# Swap by swap: a minibinder against a bacterial carrier domain

The target was a carrier domain-containing protein from bacteria.

Target sequence: MTNEQILALIKEAFVFAIPEQALAVEALTIDRTLGEVGVSSIIALEMAGYIENKLSVQFADDELAQISTIKGFINLIRQHTNVIA

Starting binder sequence: SRRRRILRLFKRRLRRLVRRMVEEELRGEGVDVDGIDVDAYVDDAALDVAAARFLELLEAADGGRMDGPAMYARRRAVAAPVQRATLRRIRRQ

Co-folded model of the target and the binder:
């Protein structure tokens, strides 16, 4: 998957987790932290669960604990899709 | 409901974490974990309690915001009683 495809998936997960903030999805850029874009710990776990189901992957809890930015989330997803591919 | 969906997610993730924590401990003792069905020893009701407790902790923390390391530490803390009970059950076999 390209970075653009992965970012689009993250945006899907964001809208799934907090549909009332769907307009904020365009602020999800690679240089921002999850906190800056309003992704709480609960929302981050919901987003991760959405992506796990979509891609049929499982993120380890220590992997999730180490991401704090959109770029970090992209990198984690890429690591799991490279293995599948 | 959204809350029920979140609790199912948390329970699923806690079950995986407990399994990994139990396996790590057993491997450190030299046990071959491939022959052990760890999930069979995990108390499902205890996981429900742990998931609810974890959600309470996240709801109470700083408007629902928590950094990743703090979140992981709290998840391990609610998982630890379940891990210990699971290890005791396995070790009796």
């Amino acid at each position: 998957m390209t970075n653009e495809q992965i970012l689009a998936l993250i945006k899907e997960a964001f809208v799934f987790a907090i549909p009332e903030q769907a307009l904020a999805v365009e602020a999800l850029t690679i240089d921002r932290t999850l906190g800056e874009v309003g992704v709480s710990s609960i929302i981050a776990l919901e987003m991760a669960g959405y992506i796990e189901n979509k891609l049929s992957v499982q993120f380890a809890d220590d992997e999730l604990a180490q991401i704090s930015t959109i770029k970090g989330f992209i990198n984690l997803i890429r690591q799991h899709t490279n293995v599948i591919a | 409901s959204r809350r029920r969906r979140i609790l199912r997610l948390f329970k699923r993730r806690l079950r995986r974490l407990v399994r990994r924590m139990v396996e790590e401990e057993l491997r450190g003792e030299g046990v071959d974990v491939d022959g052990i069905d760890v999930d069979a020893y995990v108390d499902d009701a205890a996981l429900d309690v742990a998931a609810a407790r974890f959600l309470e902790l996240l709801e109470a923390a700083d408007g629902g915001r928590m950094d990743g390391p703090a979140m992981y530490a709290r998840r391990r803390a609610v998982a630890a009683p379940v891990q210990r009970a699971t290890l005791r059950r396995i070790r009796r076999q």

Nothing here was measured: all structures and outcomes are computed predictions.

## 1. Binder positions 68 and 72

The first variant put phenylalanine in place of both Gly68 and Tyr72 in the binder's third helix. Gly68 had only grazed target Ala65, while Tyr72 lay against target Asp61, Asp62 and Ala65.

Predicted binding was about the same, so the starting design remained the parent sequence. Phe68 reached target Ala44, Leu64, Ala65 and Ile67, and Phe72 met target Asp61, Leu64 and Ala65. Either the added nonpolar contact was worth little, or the swaps offset each other.

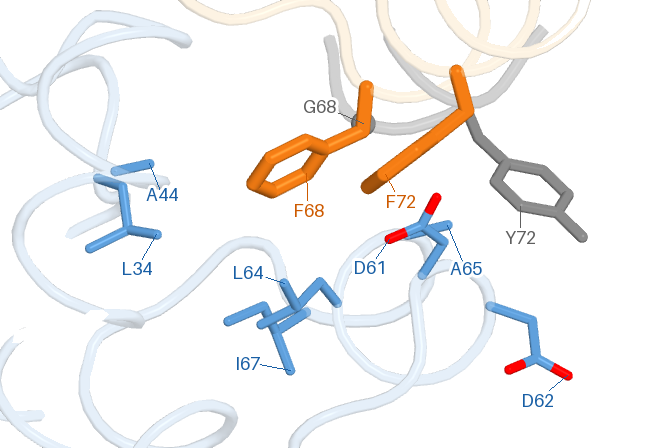
Phenylalanine in place of binder Gly68 and Tyr72, with old side chains gray, new ones orange, and target residues including Ala44, Asp61 and Ala65 blue. Dashes in these pictures mark polar contacts in a single prediction; only those that persist from model to model count as bonds in the text.

## 2. Binder positions 6 and 65

Valine went in place of Ile6, a first-helix residue resting on target Ile42 and Glu46, and tyrosine in place of Arg65, a loop residue brushing target Ser41.

The modelled interaction got weaker, and both swaps were dropped. Val6 kept the same partners, and Tyr65 only skimmed target Ser41 and Ser68. The contacts offered no clear explanation.

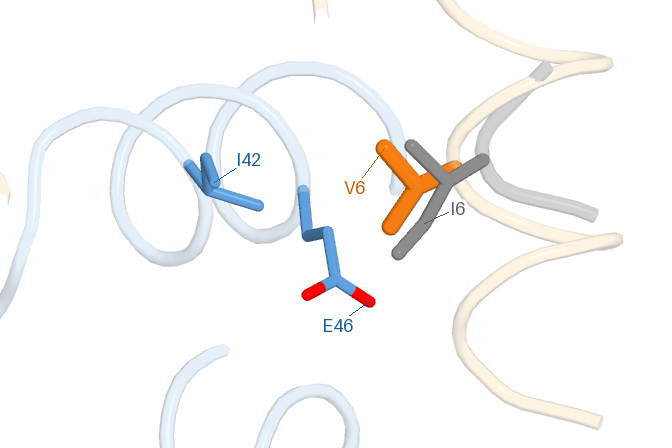
Valine in place of binder Ile6, beside target Ile42 and Glu46.

## 3. Binder positions 13, 64 and 66

This variant had lysine in place of Arg13, tryptophan in place of Gly64 and valine in place of Met66. From the first helix, Arg13 had formed salt bridges with target Glu52 and Asp61 and hydrogen-bonded to the backbone of target Phe59. Both loop residues had bonded through their backbones to target Ser41.

It was predicted to bind far worse and was discarded. No reliable bound arrangement emerged. Lysine may have failed to replace arginine's broad hydrogen-bonding group, or the loop may have changed shape.

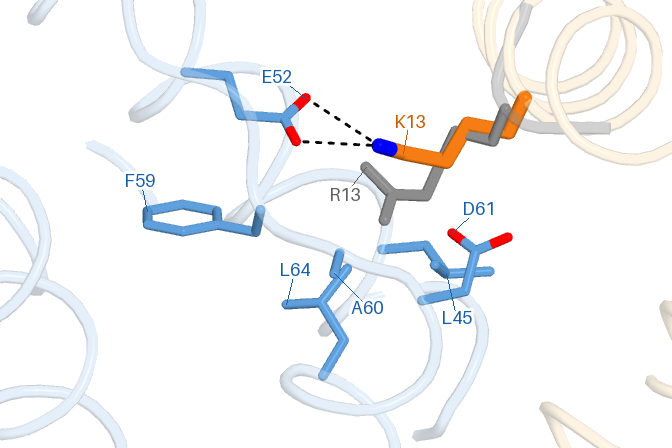
Lysine in place of binder Arg13, with target Glu52, Phe59 and Asp61.

## 4. Binder position 66

The only swap was tyrosine in place of Met66, the loop residue whose backbone had bonded to target Ser41.

The modelled interaction got stronger, and this became the parent sequence. Tyr66 settled against target Leu34, Ser40 and Ala44 and hydrogen-bonded to the backbone of target Leu64 and Ile67. Tyrosine probably suited this site because its ring could cover nonpolar surface while its hydroxyl reached polar backbone groups.

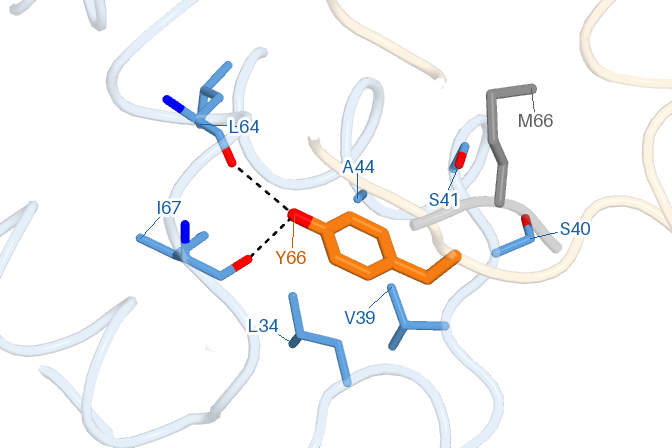
Tyrosine in place of binder Met66, among target Leu34, Ala44, Leu64 and Ile67.

## 5. Binder positions 13, 17 and 54

Next came proline in place of Arg13, valine in place of Leu17 and alanine in place of Phe54. Arg13 had linked target Glu52, Phe59 and Asp61, and nearby Leu17 had just reached target Asp61. Phe54, on the second helix, had covered target Leu45.

Predicted binding was far worse, and the parent sequence stood. The binder could not be placed with confidence. Proline tends to break helices and cannot form salt bridges, while alanine lacks the ring's packing surface, so several causes were plausible.

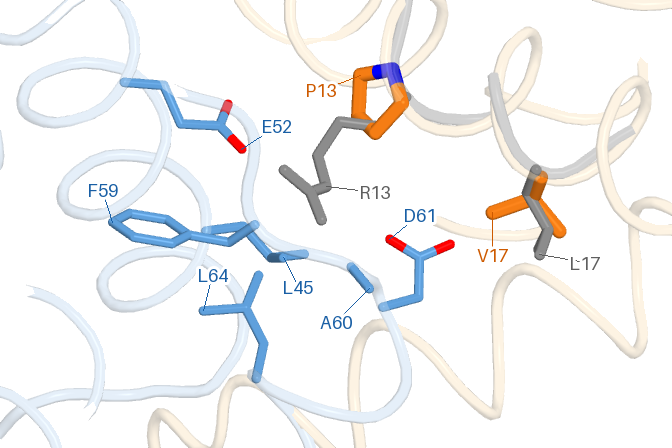
Proline in place of binder Arg13 and valine in place of Leu17, overlaid on the earlier pose near target Glu52 and Asp61.

## 6. Binder positions 41 and 82

Phenylalanine went in place of Tyr41, in a loop, and isoleucine in place of Val82, in the third helix. Neither old residue had lasting contact with the target.

This variant was predicted to bind better, and both swaps were carried forward. The new residues also stayed off the interface, so contacts did not explain the gain. An effect on the binder's own packing was possible.

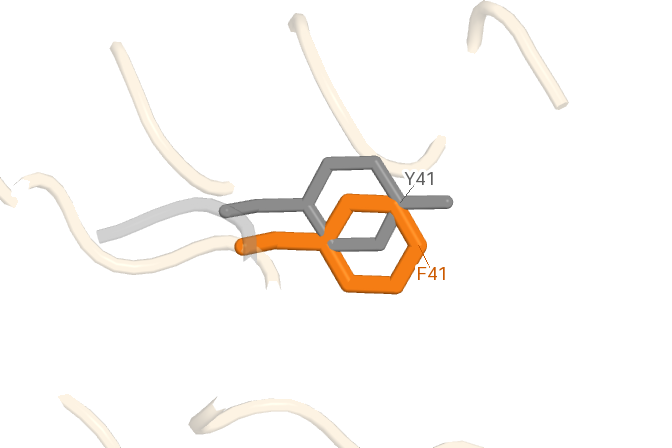
Phenylalanine in place of binder Tyr41, with no target residue near enough to draw.

## 7. Binder positions 6, 13 and 68

The swaps were tyrosine in place of Ile6, asparagine in place of Arg13 and leucine in place of Gly68. Ile6 had touched target Ile42 and Glu46, Arg13 had bridged target Glu52 and Asp61, and Gly68 had grazed target Ala65.

The modelled interaction got much weaker, and none was kept. Tyr6 retained the old partners and Leu68 met target Ala44 and Ile67, but Asn13 merely brushed target Leu45. Binder Arg2 switched from target Glu46 to Glu20, and the second helix lost some packing. Short, neutral asparagine was a likely culprit, though it was not tested alone.

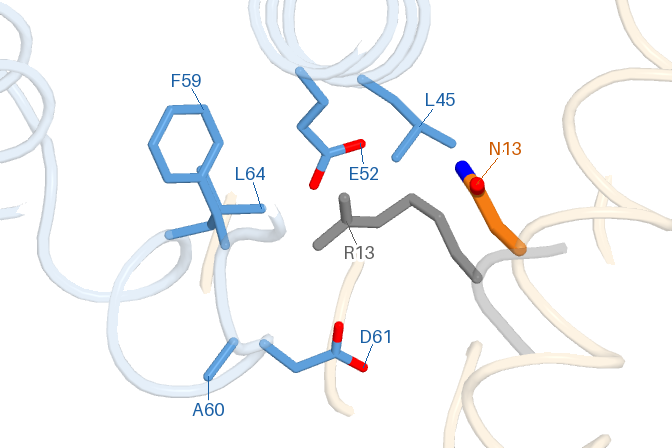
Asparagine in place of binder Arg13, with target Leu45, Glu52 and Asp61.

## 8. Binder positions 2, 20 and 72

This variant carried leucine in place of Arg2, glutamine in place of Arg20 and serine in place of Tyr72. These first-helix arginines had paired with target Glu46 and Asp62, respectively, and Tyr72 had covered target Asp61, Asp62 and Ala65.

It was predicted to bind worse and was set aside. Leu2 hardly reached target Glu46, Gln20 had no stable partner, and Ser72 hydrogen-bonded to target Asp61. Losing salt bridges to an acidic surface probably contributed.

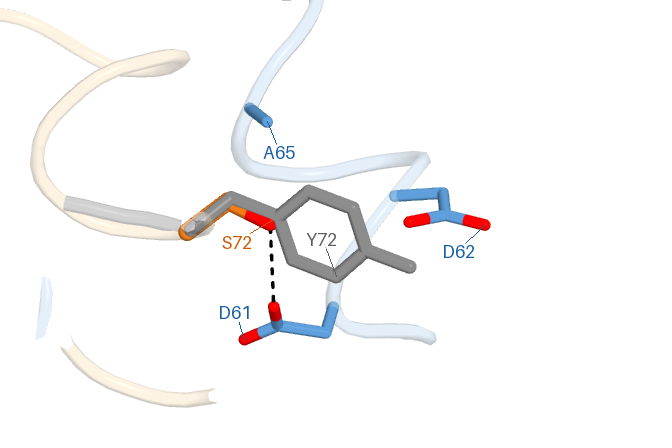
Serine in place of binder Tyr72, near target Asp61, Asp62 and Ala65.

## 9. Binder positions 2 and 64

Asparagine went in place of Arg2, the salt-bridge partner of target Glu46, and histidine in place of Gly64, which had shared a backbone hydrogen bond with target Ser41.

The modelled interaction weakened, leaving the parent sequence unchanged. Neither new residue held onto the target, and binder Arg65 lost its backbone bond to target Ser41. The missing charge, a less pliable loop, or both could have been responsible.

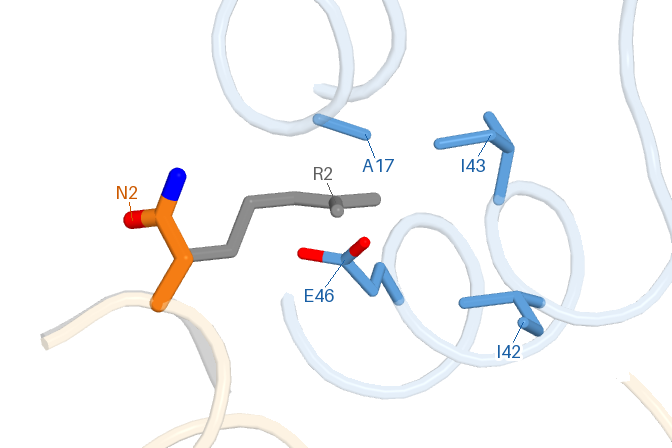
Asparagine in place of binder Arg2, with target Ala17, Ile42, Ile43 and Glu46.

## 10. Binder positions 69, 75 and 90

The third helix received glutamine in place of Pro69, alanine in place of Arg75 and valine in place of Ile90. Pro69 had skimmed target Ala65, Arg75 had made a salt bridge with target Asp61, and Ile90 had no steady partner.

The variant was predicted to bind far better and became the parent sequence. Gln69 hydrogen-bonded to the backbone of target Ala65, while Ala75 and Val90 made no lasting contact. Binder Gly64 and Arg65 gave up their bonds to target Ser41, and binder Ile6 left target Ile42. In exchange, binder Tyr66 gained a backbone bond to target Val39, binder Arg65 met target Gly35, and binder Arg13 met target Leu45. Removing proline may have let the adjoining loop resettle, but no single swap could be credited.

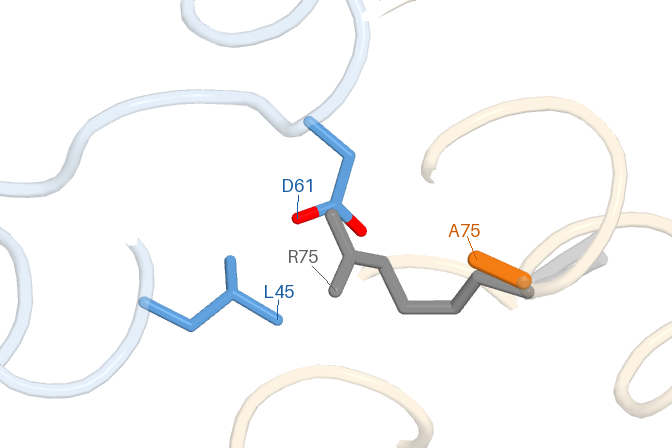
Alanine in place of binder Arg75, near target Leu45 and Asp61.

## 11. Binder positions 42, 46 and 72

The binder took isoleucine in place of Val42 in a loop, glutamate in place of Ala46 in the second helix, and leucine in place of Tyr72. Only Tyr72 had steadily touched the target, at Asp61, Asp62 and Ala65.

The modelled interaction hardly changed, and the parent sequence was retained. Leu72 covered the same residues and the other swaps stayed off the interface, suggesting that position 72 did not require a ring.

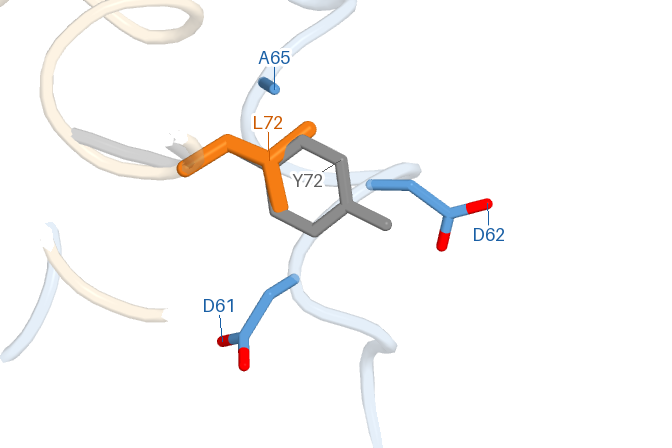
Leucine in place of binder Tyr72, beside target Asp61, Asp62 and Ala65.

## 12. Binder positions 16, 66 and 72

Here tyrosine stood in place of Arg16, leucine in place of Tyr66 and glutamine in place of Tyr72. Arg16, on the first helix, had paired with target Glu52 and touched target Gln58. Tyr66 had occupied the site around target Leu34, Ala44 and Leu64, and Tyr72 had covered target Asp61, Asp62 and Ala65.

Predicted binding was worse, so the swaps were dropped. Tyr16 lay against target Gln58 and Ala60 without a salt bridge, Leu66 kept some packing but lost the hydrogen bonds, and Gln72 bonded to target Asp61. Binder Leu9 and Arg13 also left target Leu45. The polar contacts lost at 16 and 66 plausibly mattered.

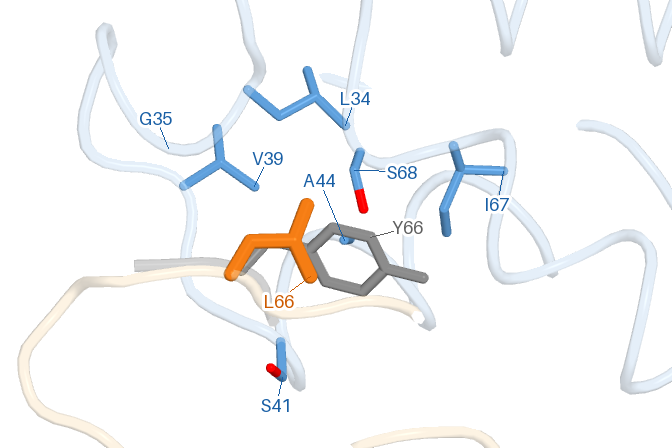
Leucine in place of binder Tyr66, among target Leu34, Ser41, Ala44 and Ser68.

## 13. Binder positions 5, 55 and 68

This variant put tyrosine in place of both Arg5 and Gly68, and phenylalanine in place of Leu55. Arg5, on the first helix, had touched target Phe16 and paired with target Glu46. Leu55, on the second, had rested on target Ile42, and Gly68 had grazed target Ala65.

The modelled interaction became far weaker, and the parent sequence stayed. Tyr5 kept target Phe16 but lost the salt bridge, Phe55 remained on target Ile42, and Tyr68 reached target Ala44, Leu64, Ala65 and Ile67. Binder Leu9 and Arg13 again left target Leu45. Since the first variant had tolerated a ring at 68, lost charge or combined bulk seemed likelier causes than that ring alone.

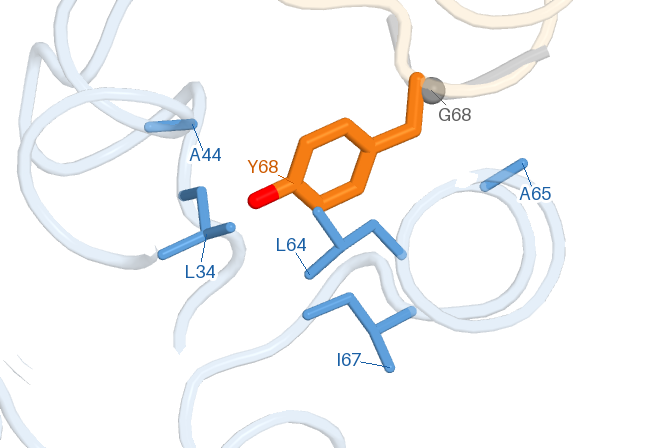
Tyrosine in place of binder Gly68, with target Ala44, Leu64, Ala65 and Ile67.

## 14. Binder positions 16, 54 and 67

Lysine went in place of Arg16, tyrosine in place of Phe54 and proline in place of Asp67. Arg16 had engaged target Glu52 and Gln58, Phe54 had covered target Leu45, and Asp67, in the loop, had brushed target Ser41.

The variant was predicted to bind worse and was not kept. Tyr54 and Pro67 retained the old contacts, whereas Lys16 hydrogen-bonded to target Gln58 without bridging to target Glu52. That hinted that positive charge alone was insufficient at 16.

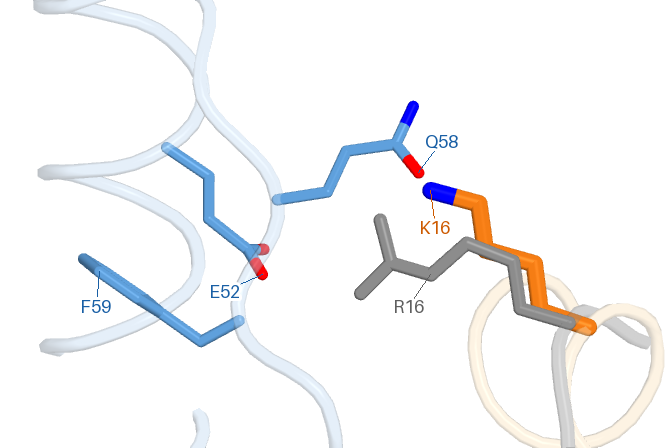
Lysine in place of binder Arg16, near target Glu52, Gln58 and Phe59.

## 15. Binder position 10

The lone swap was glutamate in place of Phe10, whose ring had extended from the first helix onto target Ile42 and Leu45.

The modelled interaction got far weaker, and the swap was rejected. Glu10 sat near the likewise negative target Asp61, and binder Leu9 and Arg13 lost their hold on target Leu45. Charge repulsion probably compounded the loss of hydrophobic packing.

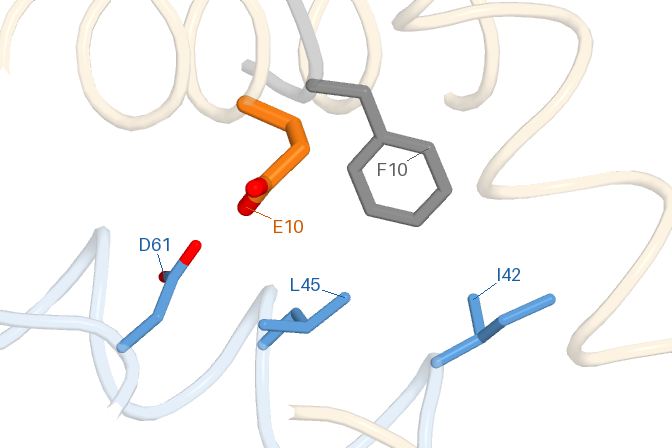
Glutamate in place of binder Phe10, with target Ile42, Leu45 and Asp61.

## 16. Binder position 65

Leucine was tried in place of Arg65, which had leaned from the loop onto target Gly35.

Predicted binding stayed about level, and the parent sequence kept its arginine. Leu65 made the same contact, which apparently needed no charge.

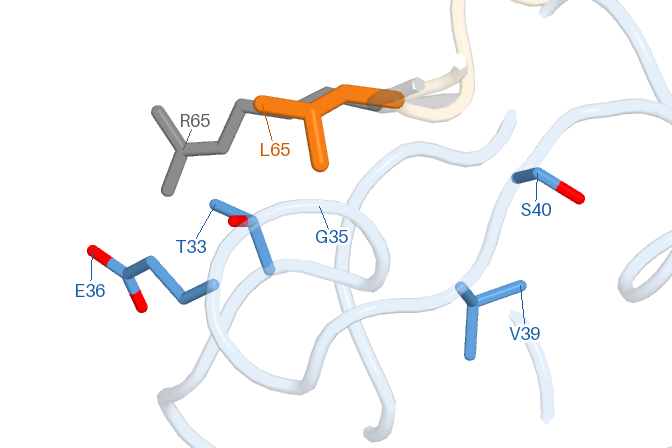
Leucine in place of binder Arg65, near target Thr33, Gly35 and Glu36.

## 17. Binder position 72

Serine went in place of Tyr72, this time alone, removing the ring that had covered target Asp61, Asp62 and Ala65.

The modelled interaction was essentially unchanged, and the swap was not adopted. Ser72 hydrogen-bonded to target Asp61, whose salt bridge passed from binder Arg13 to binder Arg76. This tolerance suggested that the arginine swaps had caused the setback in variant 8, although the parent sequence had since changed.

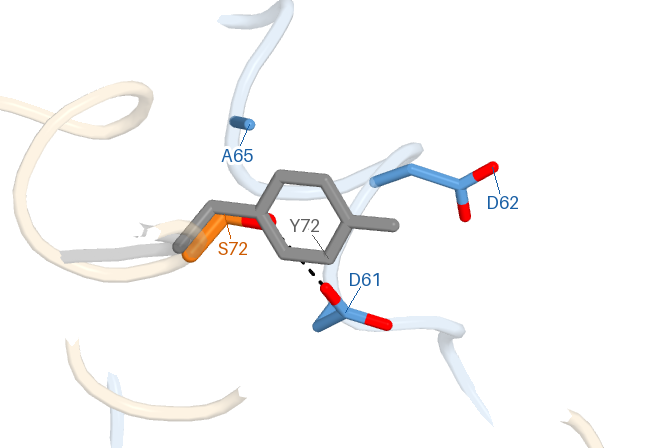
Serine in place of binder Tyr72, beside target Asp61, Asp62 and Ala65.

## What the target wants from a binder

The best design was variant 10, predicted to bind far better than the start. It had accumulated Phe41, Tyr66, Gln69, Ala75, Ile82 and Val90.

Final binder sequence: SRRRRILRLFKRRLRRLVRRMVEEELRGEGVDVDGIDVDAFVDDAALDVAAARFLELLEAADGGRYDGQAMYARARAVAAPIQRATLRRVRRQ

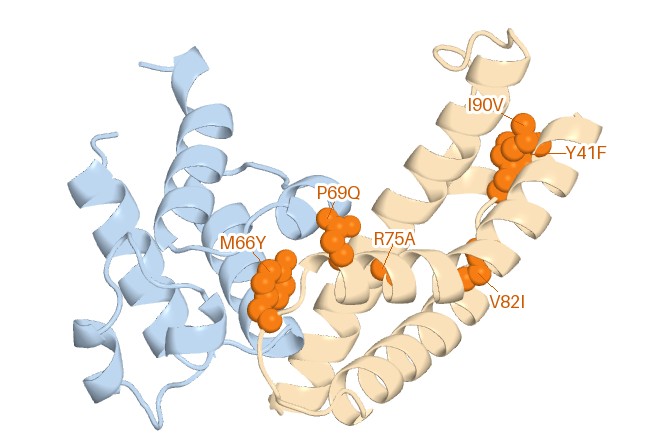
The final complex, with the target pale blue, the binder pale orange, and side chains that differ from the start as orange spheres.

The predictions favored a hydrophobic center flanked by arginines. Binder Leu9, Phe10, Phe54, Leu55 and Leu58 covered target Ile42 and Leu45, with the clearest evidence for Phe10. Around them, binder Arg2 and Arg5 paired with target Glu46, binder Arg13 with target Glu52 and Asp61, binder Arg16 with target Glu52, and binder Arg20 with target Asp62. Every variant replacing one of these arginines was predicted to bind worse, though each also carried other swaps.

In the binder's loop, the predictions favored tyrosine at 66, combining ring packing with hydrogen bonds to the target backbone. Gln69 also bonded to that backbone, but its contribution was never isolated. Binder positions 65 and 72 tolerated quite different side chains, and variants with extra bulk at 68 brought no gain.

The predictions argued against putting negative charge at binder position 10, stripping interface arginines from the first helix, or loosening its packing on target Leu45.